A glycine, with no side chain to offer, sits among a leucine and two isoleucines on a helical face of FliS, a flagellar protein from Bacillaceae. That face was the target for a nanobody, which a script altered round by round, always working from the best design so far. All the structures and changes in binding described here came from computation, not experiment.

Target: MKMQLTNTEVGMLLIHMGIMRKEIKKALKRNYSLSEAKRQLACYDSIIDLLGRVVDDTKKLCDIDFSDEQKEMLASFIYSYTTIIKQEAGREKIDASDILQAFENIAARLEGGRHAYAETI

Starting nanobody: QVQLAESGGGLVQPGGSLRLSCSASGGIDDIIIMGWYRQAPGKQRELVASILIKSGKFTNYADSVKGRFTISRDNVEKRVYLEMNNLKPEDTAVYYCNALKDGKDYWGQGTQVTVSS

The predicted pose of the binder on its target:
């Protein structure tokens, strides 16, 4: 899926995925077989690598082509991370609004090539 | 293999300032993120600050250091700094430099920061 992100969105996503990588690895190891956890982590790392190649402070917009697996992983990361941020912001400080807005905008674009639909699992 | 070297730790009075430096050497191409973690005795290692190396504009700070600490990078060298102001006894810890490259974390040996009256 081809999409555009601002360089700010790319940079914010990249740094937060990078600092969360250890927690993501731990969660995958708890919830999946070894081979599946490695596959999921490789997908996560492929997103980090892709964002690292496209981030460019001389540009406002970055063109990005995510695979379907990368889209799904990215959407899962954003949902989990924003849930954590909302919980922590309720206790500590409320300066999380800019990061939440940025991630919600990214999530909307991941769904923007399809209808928004109810979360039914 | 990335190698990280920290410097600038020491003993300082409360309210004082220190500047930590970290240099990276070895296979330093494509380092994505560098940052600082700290570990006080009996506690887990915790994130202090991170910076995106390709861009000096994207940073993240622990809530406990916001407004007092500033992370920065040197564009010419793979080097990061942590400017620590208004230091408190709670900031006493070993400070570790960290780099993320190719899905791997690299760590320095650590530098001691002690804030004591």
């Amino acid at each position: 899926m081809k999409m555009q992100l601002t360089n700010t969105e790319v940079g914010m996503l990249l740094i937060h995925m990078g600092i969360m990588r250890k927690e993501i690895k731990k969660a995958l190891k708890r919830n999946y077989s070894l081979s599946e956890a490695k596959r999921q982590l490789a997908c996560y790392d492929s997103i980090i690598d892709l964002l690292g190649r496209v981030v460019d402070d001389t540009k406002k917009l970055c063109d990005i082509d995510f695979s379907d697996e990368q889209k799904e992983m990215l959407a899962s990361f954003i949902y989990s991370y924003t849930t954590i941020i909302k919980q922590e912001a309720g206790r500590e400080k409320i300066d999380a609004s800019d990061i939440l807005q940025a991630f919600e905008n990214i999530a909307a674009r991941l769904e923007g090539g399809r209808h928004a639909y109810a979360e039914t699992i | 293999q990335v190698q990280l070297a920290e410097s600038g730790g020491g003993l300082v009075q409360p309210g004082g300032s220190l500047r930590l430096s970290c240099s990276a050497s070895g296979g330093i191409d494509d380092i994505i993120i560098m940052g600082w973690y700290r570990q006080a005795p009996g506690k887990q290692r915790e994130l202090v600050a991170s910076i995106l190396i390709k861009s000096g504009k994207f940073t993240n700070y622990a809530d406990s250091v916001k407004g007092r600490f500033t992370i920065s990078r040197d564009n010419v060298e793979k080097r990061v700094y942590l400017e620590m102001n208004n230091l408190k006894p709670e900031d006493t810890a070993v400070y570790y430099c960290n780099a993320l490259k190719d899905g791997k974390d690299y760590w320095g040996q650590g530098t001691q920061v002690t804030v004591s009256s």

Residues are numbered sequentially along each chain, not by an antibody scheme. At the start, the nanobody's CDR1 and CDR2 covered the target's surface around Leu14, Ile15 and Gly18. CDR2 also reached the loop holding the target's Asp57, while CDR3 lay near its Arg21 and Asp49.

## Round 1: K54E/K57R

With K54E/K57R in CDR2, predicted affinity fell sharply. Lys54 had hydrogen-bonded to the target's backbone at Gly52, Arg53 and Val55, whereas Glu54 held no lasting contact. Lysine can donate hydrogen bonds to backbone carbonyls and glutamate cannot, which probably outweighed the new salt bridge from Arg57 to the target's Asp57.

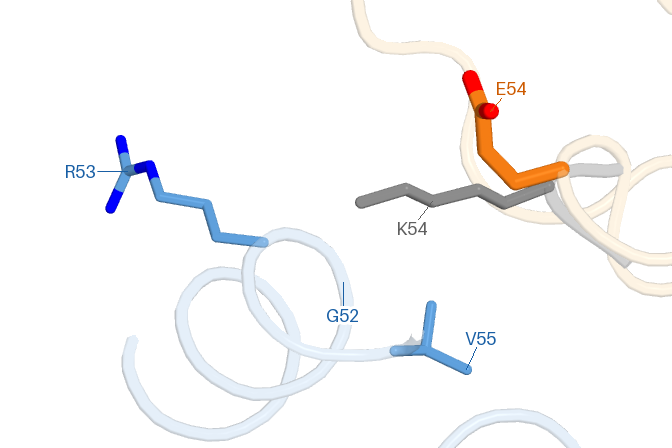
K54E beside Gly52, Arg53 and Val55, with the old side chain gray, the new one orange and target residues blue. Only one of the repeated predictions is pictured each time, with dashes for its possible hydrogen bonds; the text goes by what most predictions agree on, which may be fewer bonds.

## Round 2: S50Y/F58P

S50Y/F58P, also in CDR2, was predicted to be highly deleterious. Ser50 had rested against the target's Ile15, and Phe58 against its Thr8, Gly11 and Met12. The variant had no reliable pose, so crowding by tyrosine or backbone strain from proline are only guesses.

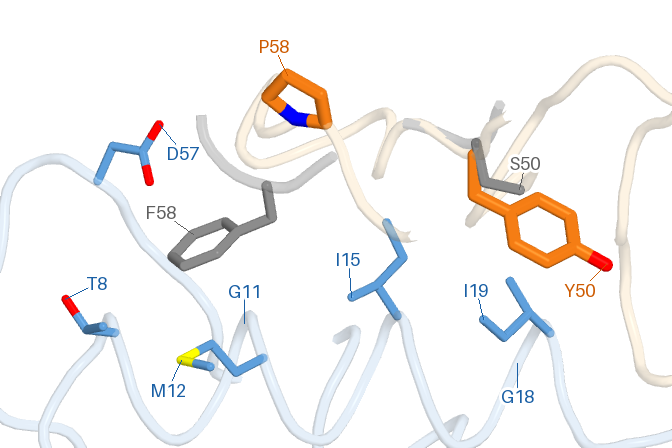
S50Y/F58P laid onto the earlier pose, near the target's Thr8, Gly11, Met12 and Ile15.

## Round 3: G56R/K57A

The CDR2 pair G56R/K57A was predicted to diminish binding. Arg56 only grazed the target's Asp57, as glycine had, and Ala57 gave up lysine's packing against it. The positive charge apparently found little use one position over.

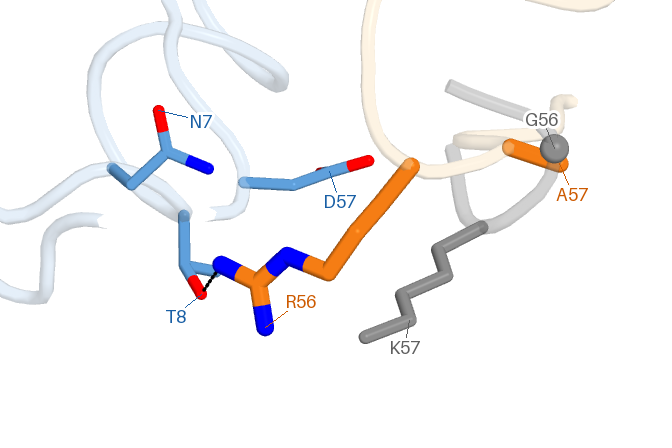
G56R/K57A near the target's Asn7, Thr8 and Asp57, with the old binder laid onto the new pose.

## Round 4: F58Y/D105E

Predicted affinity fell with F58Y/D105E. In CDR2, Tyr58 kept the target's Thr8 and Gly11 but lost Met12. In CDR3, Glu105 lost aspartate's faint touch on the target's Lys22. The nanobody's Ser50 and Lys57 also slipped off their partners, so the cost may have been spread across the interface.

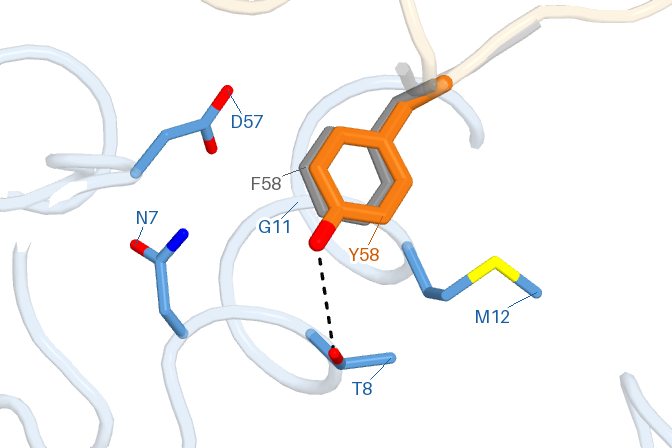
F58Y beside the target's Thr8, Gly11 and Met12.

## Round 5: I51T/F58K

I51T/F58K was predicted to be very harmful. In CDR2, Ile51 had only brushed the target's Ile15, while Phe58 had covered an uncharged patch that may suit lysine poorly. The variant could not be placed with confidence, leaving the cause open.

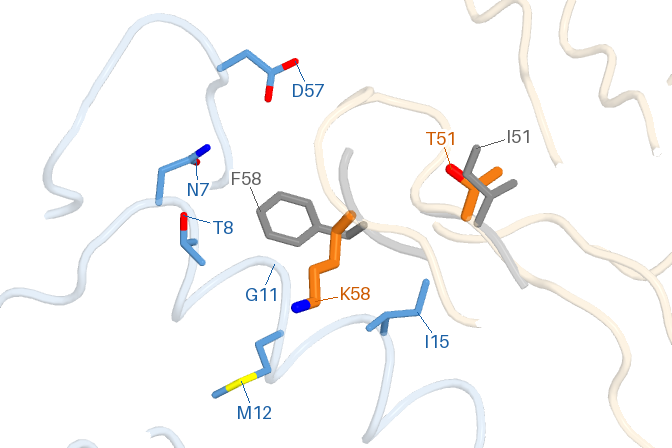
I51T/F58K with the target's Thr8, Gly11, Met12 and Ile15.

## Round 6: S55K/K57N

S55K/K57N lowered predicted affinity. Ser55 had hydrogen-bonded to the target's Asp57; Lys55 instead packed against Asp56 and bonded to it backbone to backbone. Asn57 scarcely reached the target's Asp57, and Lys54 lost its bonds to Gly52 and Arg53. CDR2 seems to have traded its grip on this region for a poorer one.

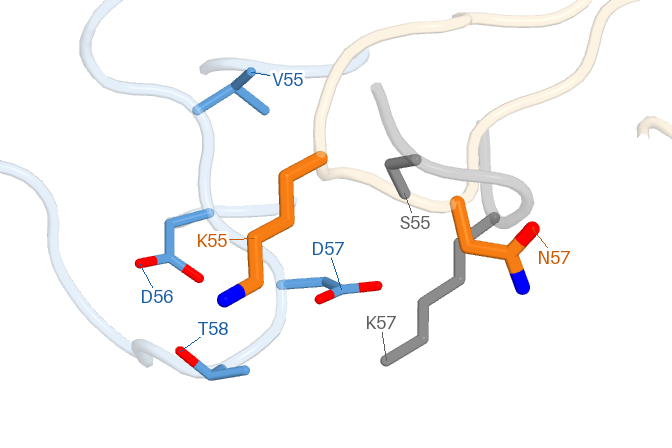
S55K/K57N near the target's Val55, Asp56 and Asp57, with the old binder laid onto the new pose.

## Round 7: I33M/K54W

A steep fall in predicted affinity followed I33M/K54W. Ile33 in CDR1 had packed against the target's Ile15 and Gly18, and no trustworthy pose emerged to show what methionine did there. Tryptophan, like glutamate earlier, removed Lys54's backbone-binding amine, a plausible contributor.

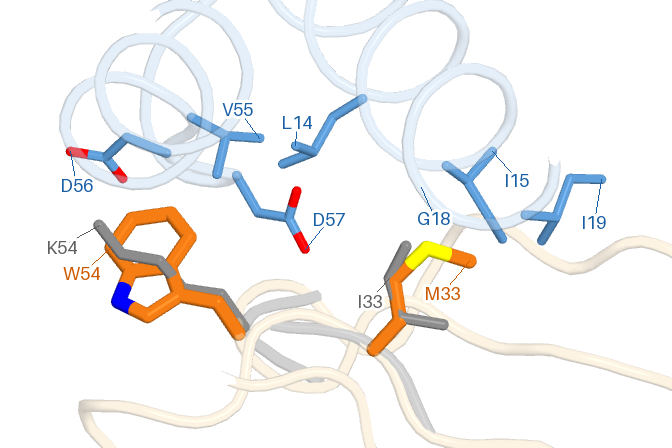
I33M/K54W laid onto the earlier pose, with the target's Ile15, Gly18 and Val55.

## Round 8: S50N/K57E

S50N/K57E was predicted to diminish binding greatly. Asn50 only skimmed the target's Ile15 and Ile19, and the framework's Leu47 lost its packing on Ile19. Glu57 put a negative charge beside the target's Asp57, where repulsion probably added to the damage.

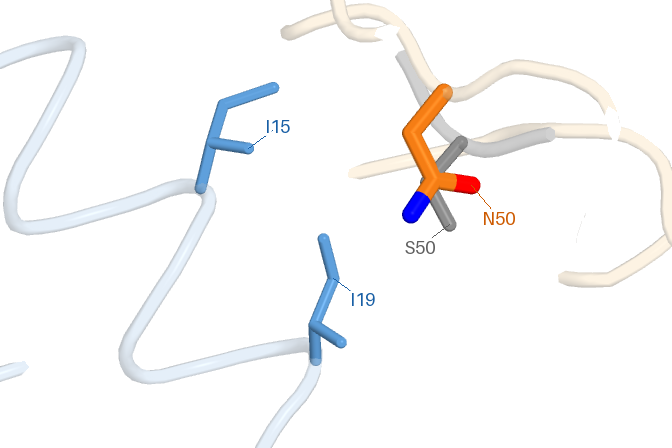
S50N beside the target's Ile15 and Ile19.

## Round 9: L100F/G103Y

L100F/G103Y in CDR3 was predicted to boost binding, and became the best design so far. Phe100 kept leucine's contact with the target's Gly18 and extended to Arg21. Tyr103 retained glycine's backbone hydrogen bond to Arg21, packed against the target's Arg21, Asp45 and Asp49, and hydrogen-bonded to Asp49.

Aromatic rings lie well against arginine, and tyrosine's hydroxyl suits a carboxylate, so both may have helped. The gain came even though Lys54 lost its bond to the target's Arg53.

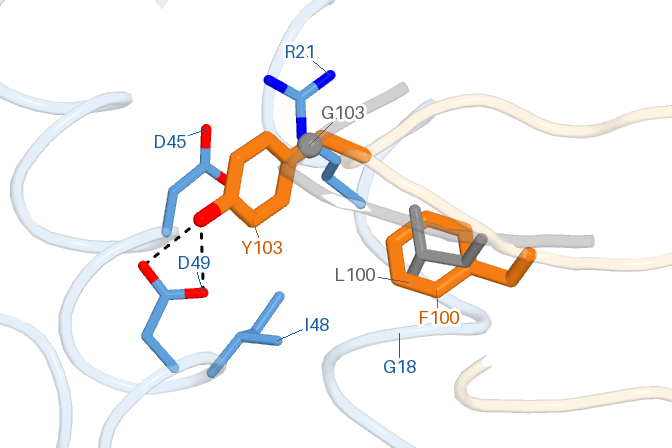
L100F/G103Y among the target's Gly18, Arg21, Asp45, Ile48 and Asp49.

## Round 10: L52T/K57R

Added to that design, L52T/K57R was predicted to be strongly deleterious, and gave no dependable pose. Leu52 in CDR2 had packed against the target's Leu14, a hydrophobic pairing that the smaller, more polar threonine might not sustain. Arg57 kept lysine's charge, but cannot be cleared of blame.

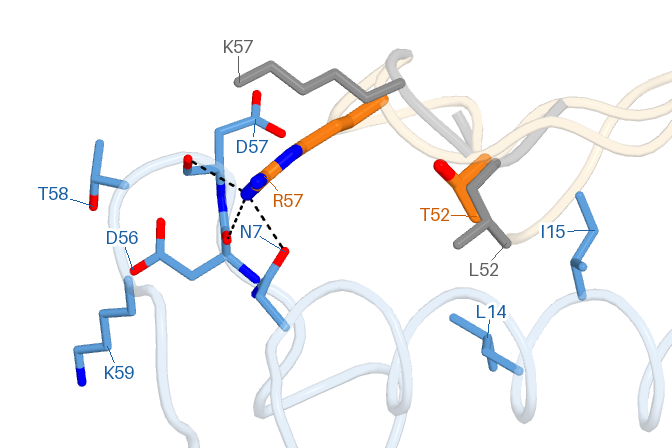
L52T/K57R near the target's Leu14, Ile15 and Asp57.

## Round 11: L52R/K57I

Predicted affinity also plunged with L52R/K57I, and the pose was again uncertain. The pair placed a charge where leucine had met the target's Leu14, and removed one from beside its Asp57. Either could have been costly.

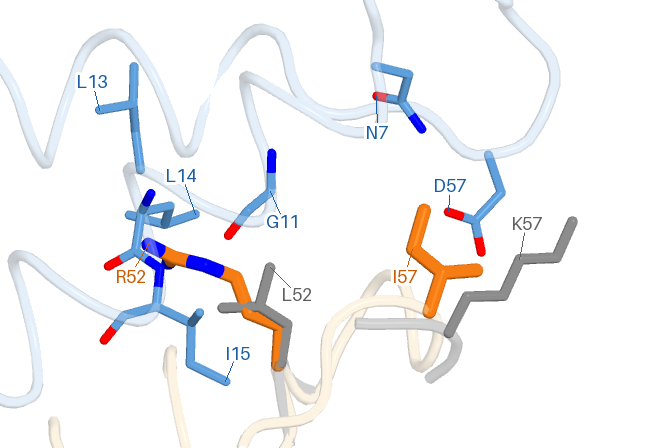
L52R/K57I laid onto the earlier pose, near the target's Leu14, Ile15 and Asp57.

## Round 12: S55D/F58Y

S55D/F58Y was predicted to be neutral and was not kept. Asp55 lost serine's hydrogen bond to the target's Asp57. Tyr58 shifted from the target's Asn7 toward Met12 and Ile15, still covering Thr8 and Gly11, and Phe100 reached the target's Ile48. Losses and gains may have cancelled.

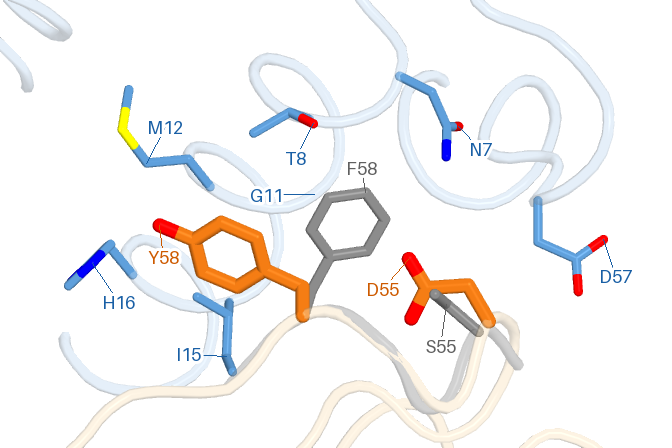
S55D/F58Y with the target's Asn7, Thr8, Gly11, Met12, Ile15 and Asp57.

## Round 13: S50Q/I51T

S50Q/I51T was predicted to be severely harmful, with no convincing pose. Glutamine was another larger replacement for Ser50, suggesting limited room by the target's Ile15. However, I51T had also appeared in round 5 and may have unsettled CDR2 itself.

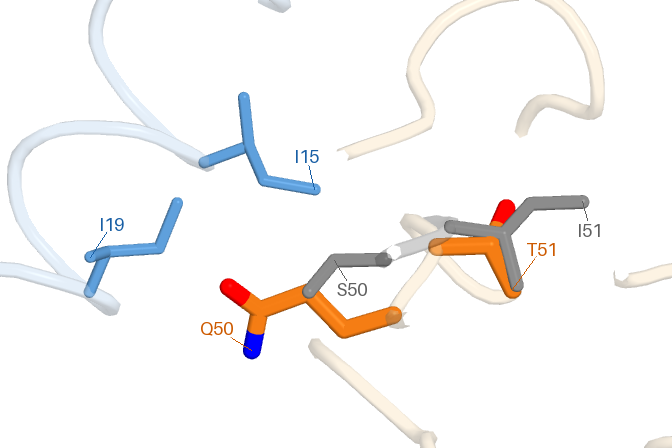
S50Q/I51T beside the target's Ile15 and Ile19.

## Round 14: G56P/F58V

Predicted affinity rose with G56P/F58V, making this the best design so far. Pro56 lightly touched the target's Asp57, and Val58 kept only Gly11 of phenylalanine's partners. Meanwhile, Ser55 gained a hydrogen bond to the target's Asn7, and Phe100 packed against its Ile48.

The substituted residues' own contacts hardly explain the gain. Proline may have stiffened CDR2, or the smaller valine may have let the nanobody settle differently.

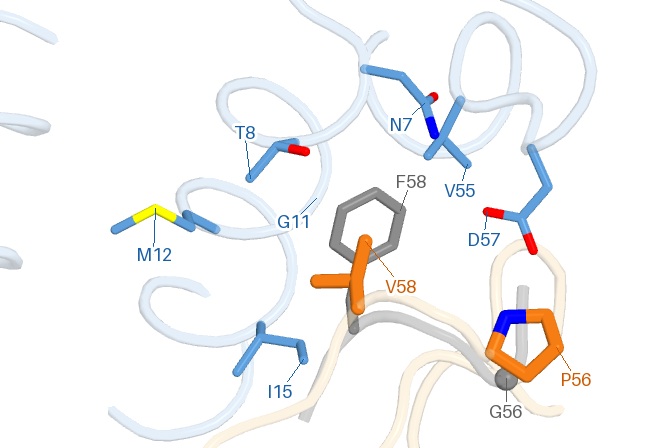
G56P/F58V near the target's Asn7, Thr8, Gly11 and Asp57.

## Round 15: S50L/Y103W

On this new background, S50L/Y103W was predicted to diminish binding substantially. Leu50 packed against the target's Ile19, which serine had only grazed. Trp103 covered tyrosine's partners and added the target's Ile48, which Phe100 lost, but the hydrogen bonds to Arg21 and Asp49 disappeared. Extra bulk apparently could not replace them, though enlarging position 50 may also have hurt.

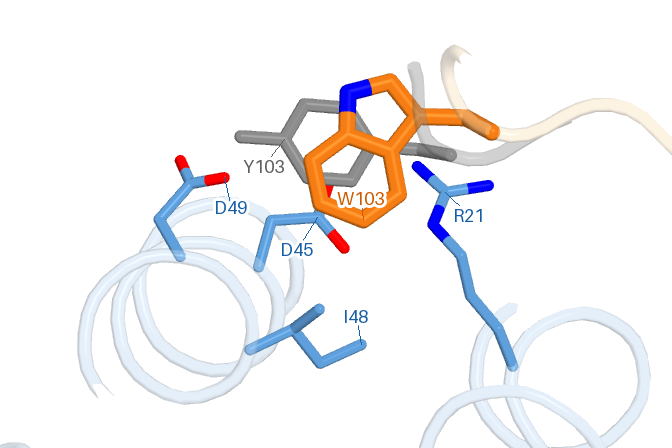
Y103W among the target's Arg21, Asp45, Ile48 and Asp49.

## Round 16: I33T/F100L

I33T/F100L brought a large fall in predicted affinity. Thr33 kept the target's Ile15 but lost Gly18, while Leu100 kept Gly18 but lost Arg21 and Ile48. Both substitutions thinned the hydrophobic cover around the target's glycine, which probably explains the fall.

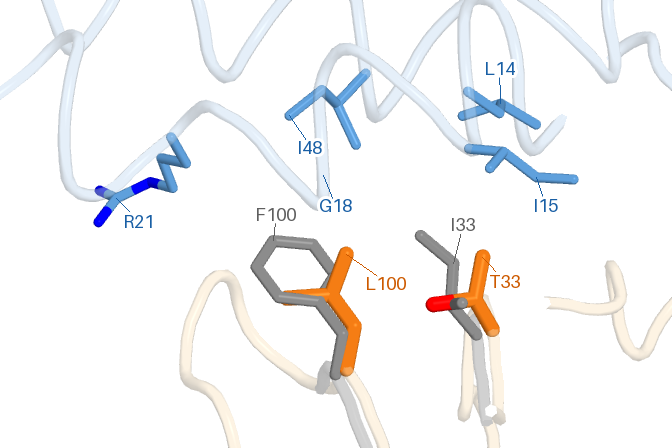
I33T/F100L around the target's Ile15, Gly18, Arg21 and Ile48.

## What FliS wants from a binder

The best design overall came from round 14 and carried G56P/F58V/L100F/G103Y. Its modelled interface was confident, and its predicted affinity was far above that of the start.

Final nanobody: QVQLAESGGGLVQPGGSLRLSCSASGGIDDIIIMGWYRQAPGKQRELVASILIKSPKVTNYADSVKGRFTISRDNVEKRVYLEMNNLKPEDTAVYYCNAFKDYKDYWGQGTQVTVSS

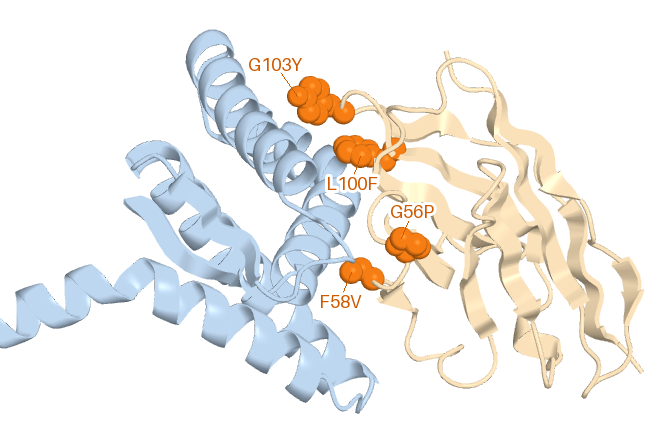
The final complex, with the target pale blue, the nanobody pale orange and side chains that differ from the start as orange spheres.

Since substitutions came in pairs, the lessons for single positions are inferences. The predictions favor a hydrophobic center, with the nanobody's Ile32, Ile33 and Leu52 over the target's Leu14, Ile15 and Gly18. In CDR3, they favor Phe100 spanning the target's Gly18, Arg21 and Ile48, and Tyr103 combining ring packing with hydrogen bonds to its Arg21 and Asp49.

In CDR2, they favor Lys54 bonding to the target's backbone at Gly52, with Ser55 and Lys57 meeting its Asp57. Position 58 did not need a ring, as valine served well alongside Pro56.

The predictions argue against enlarging the nanobody's Ser50, putting polar residues at 51 or 52, replacing Lys54 or Lys57, shrinking Ile33 or Phe100, and trading Tyr103's hydrogen bonds for bulk.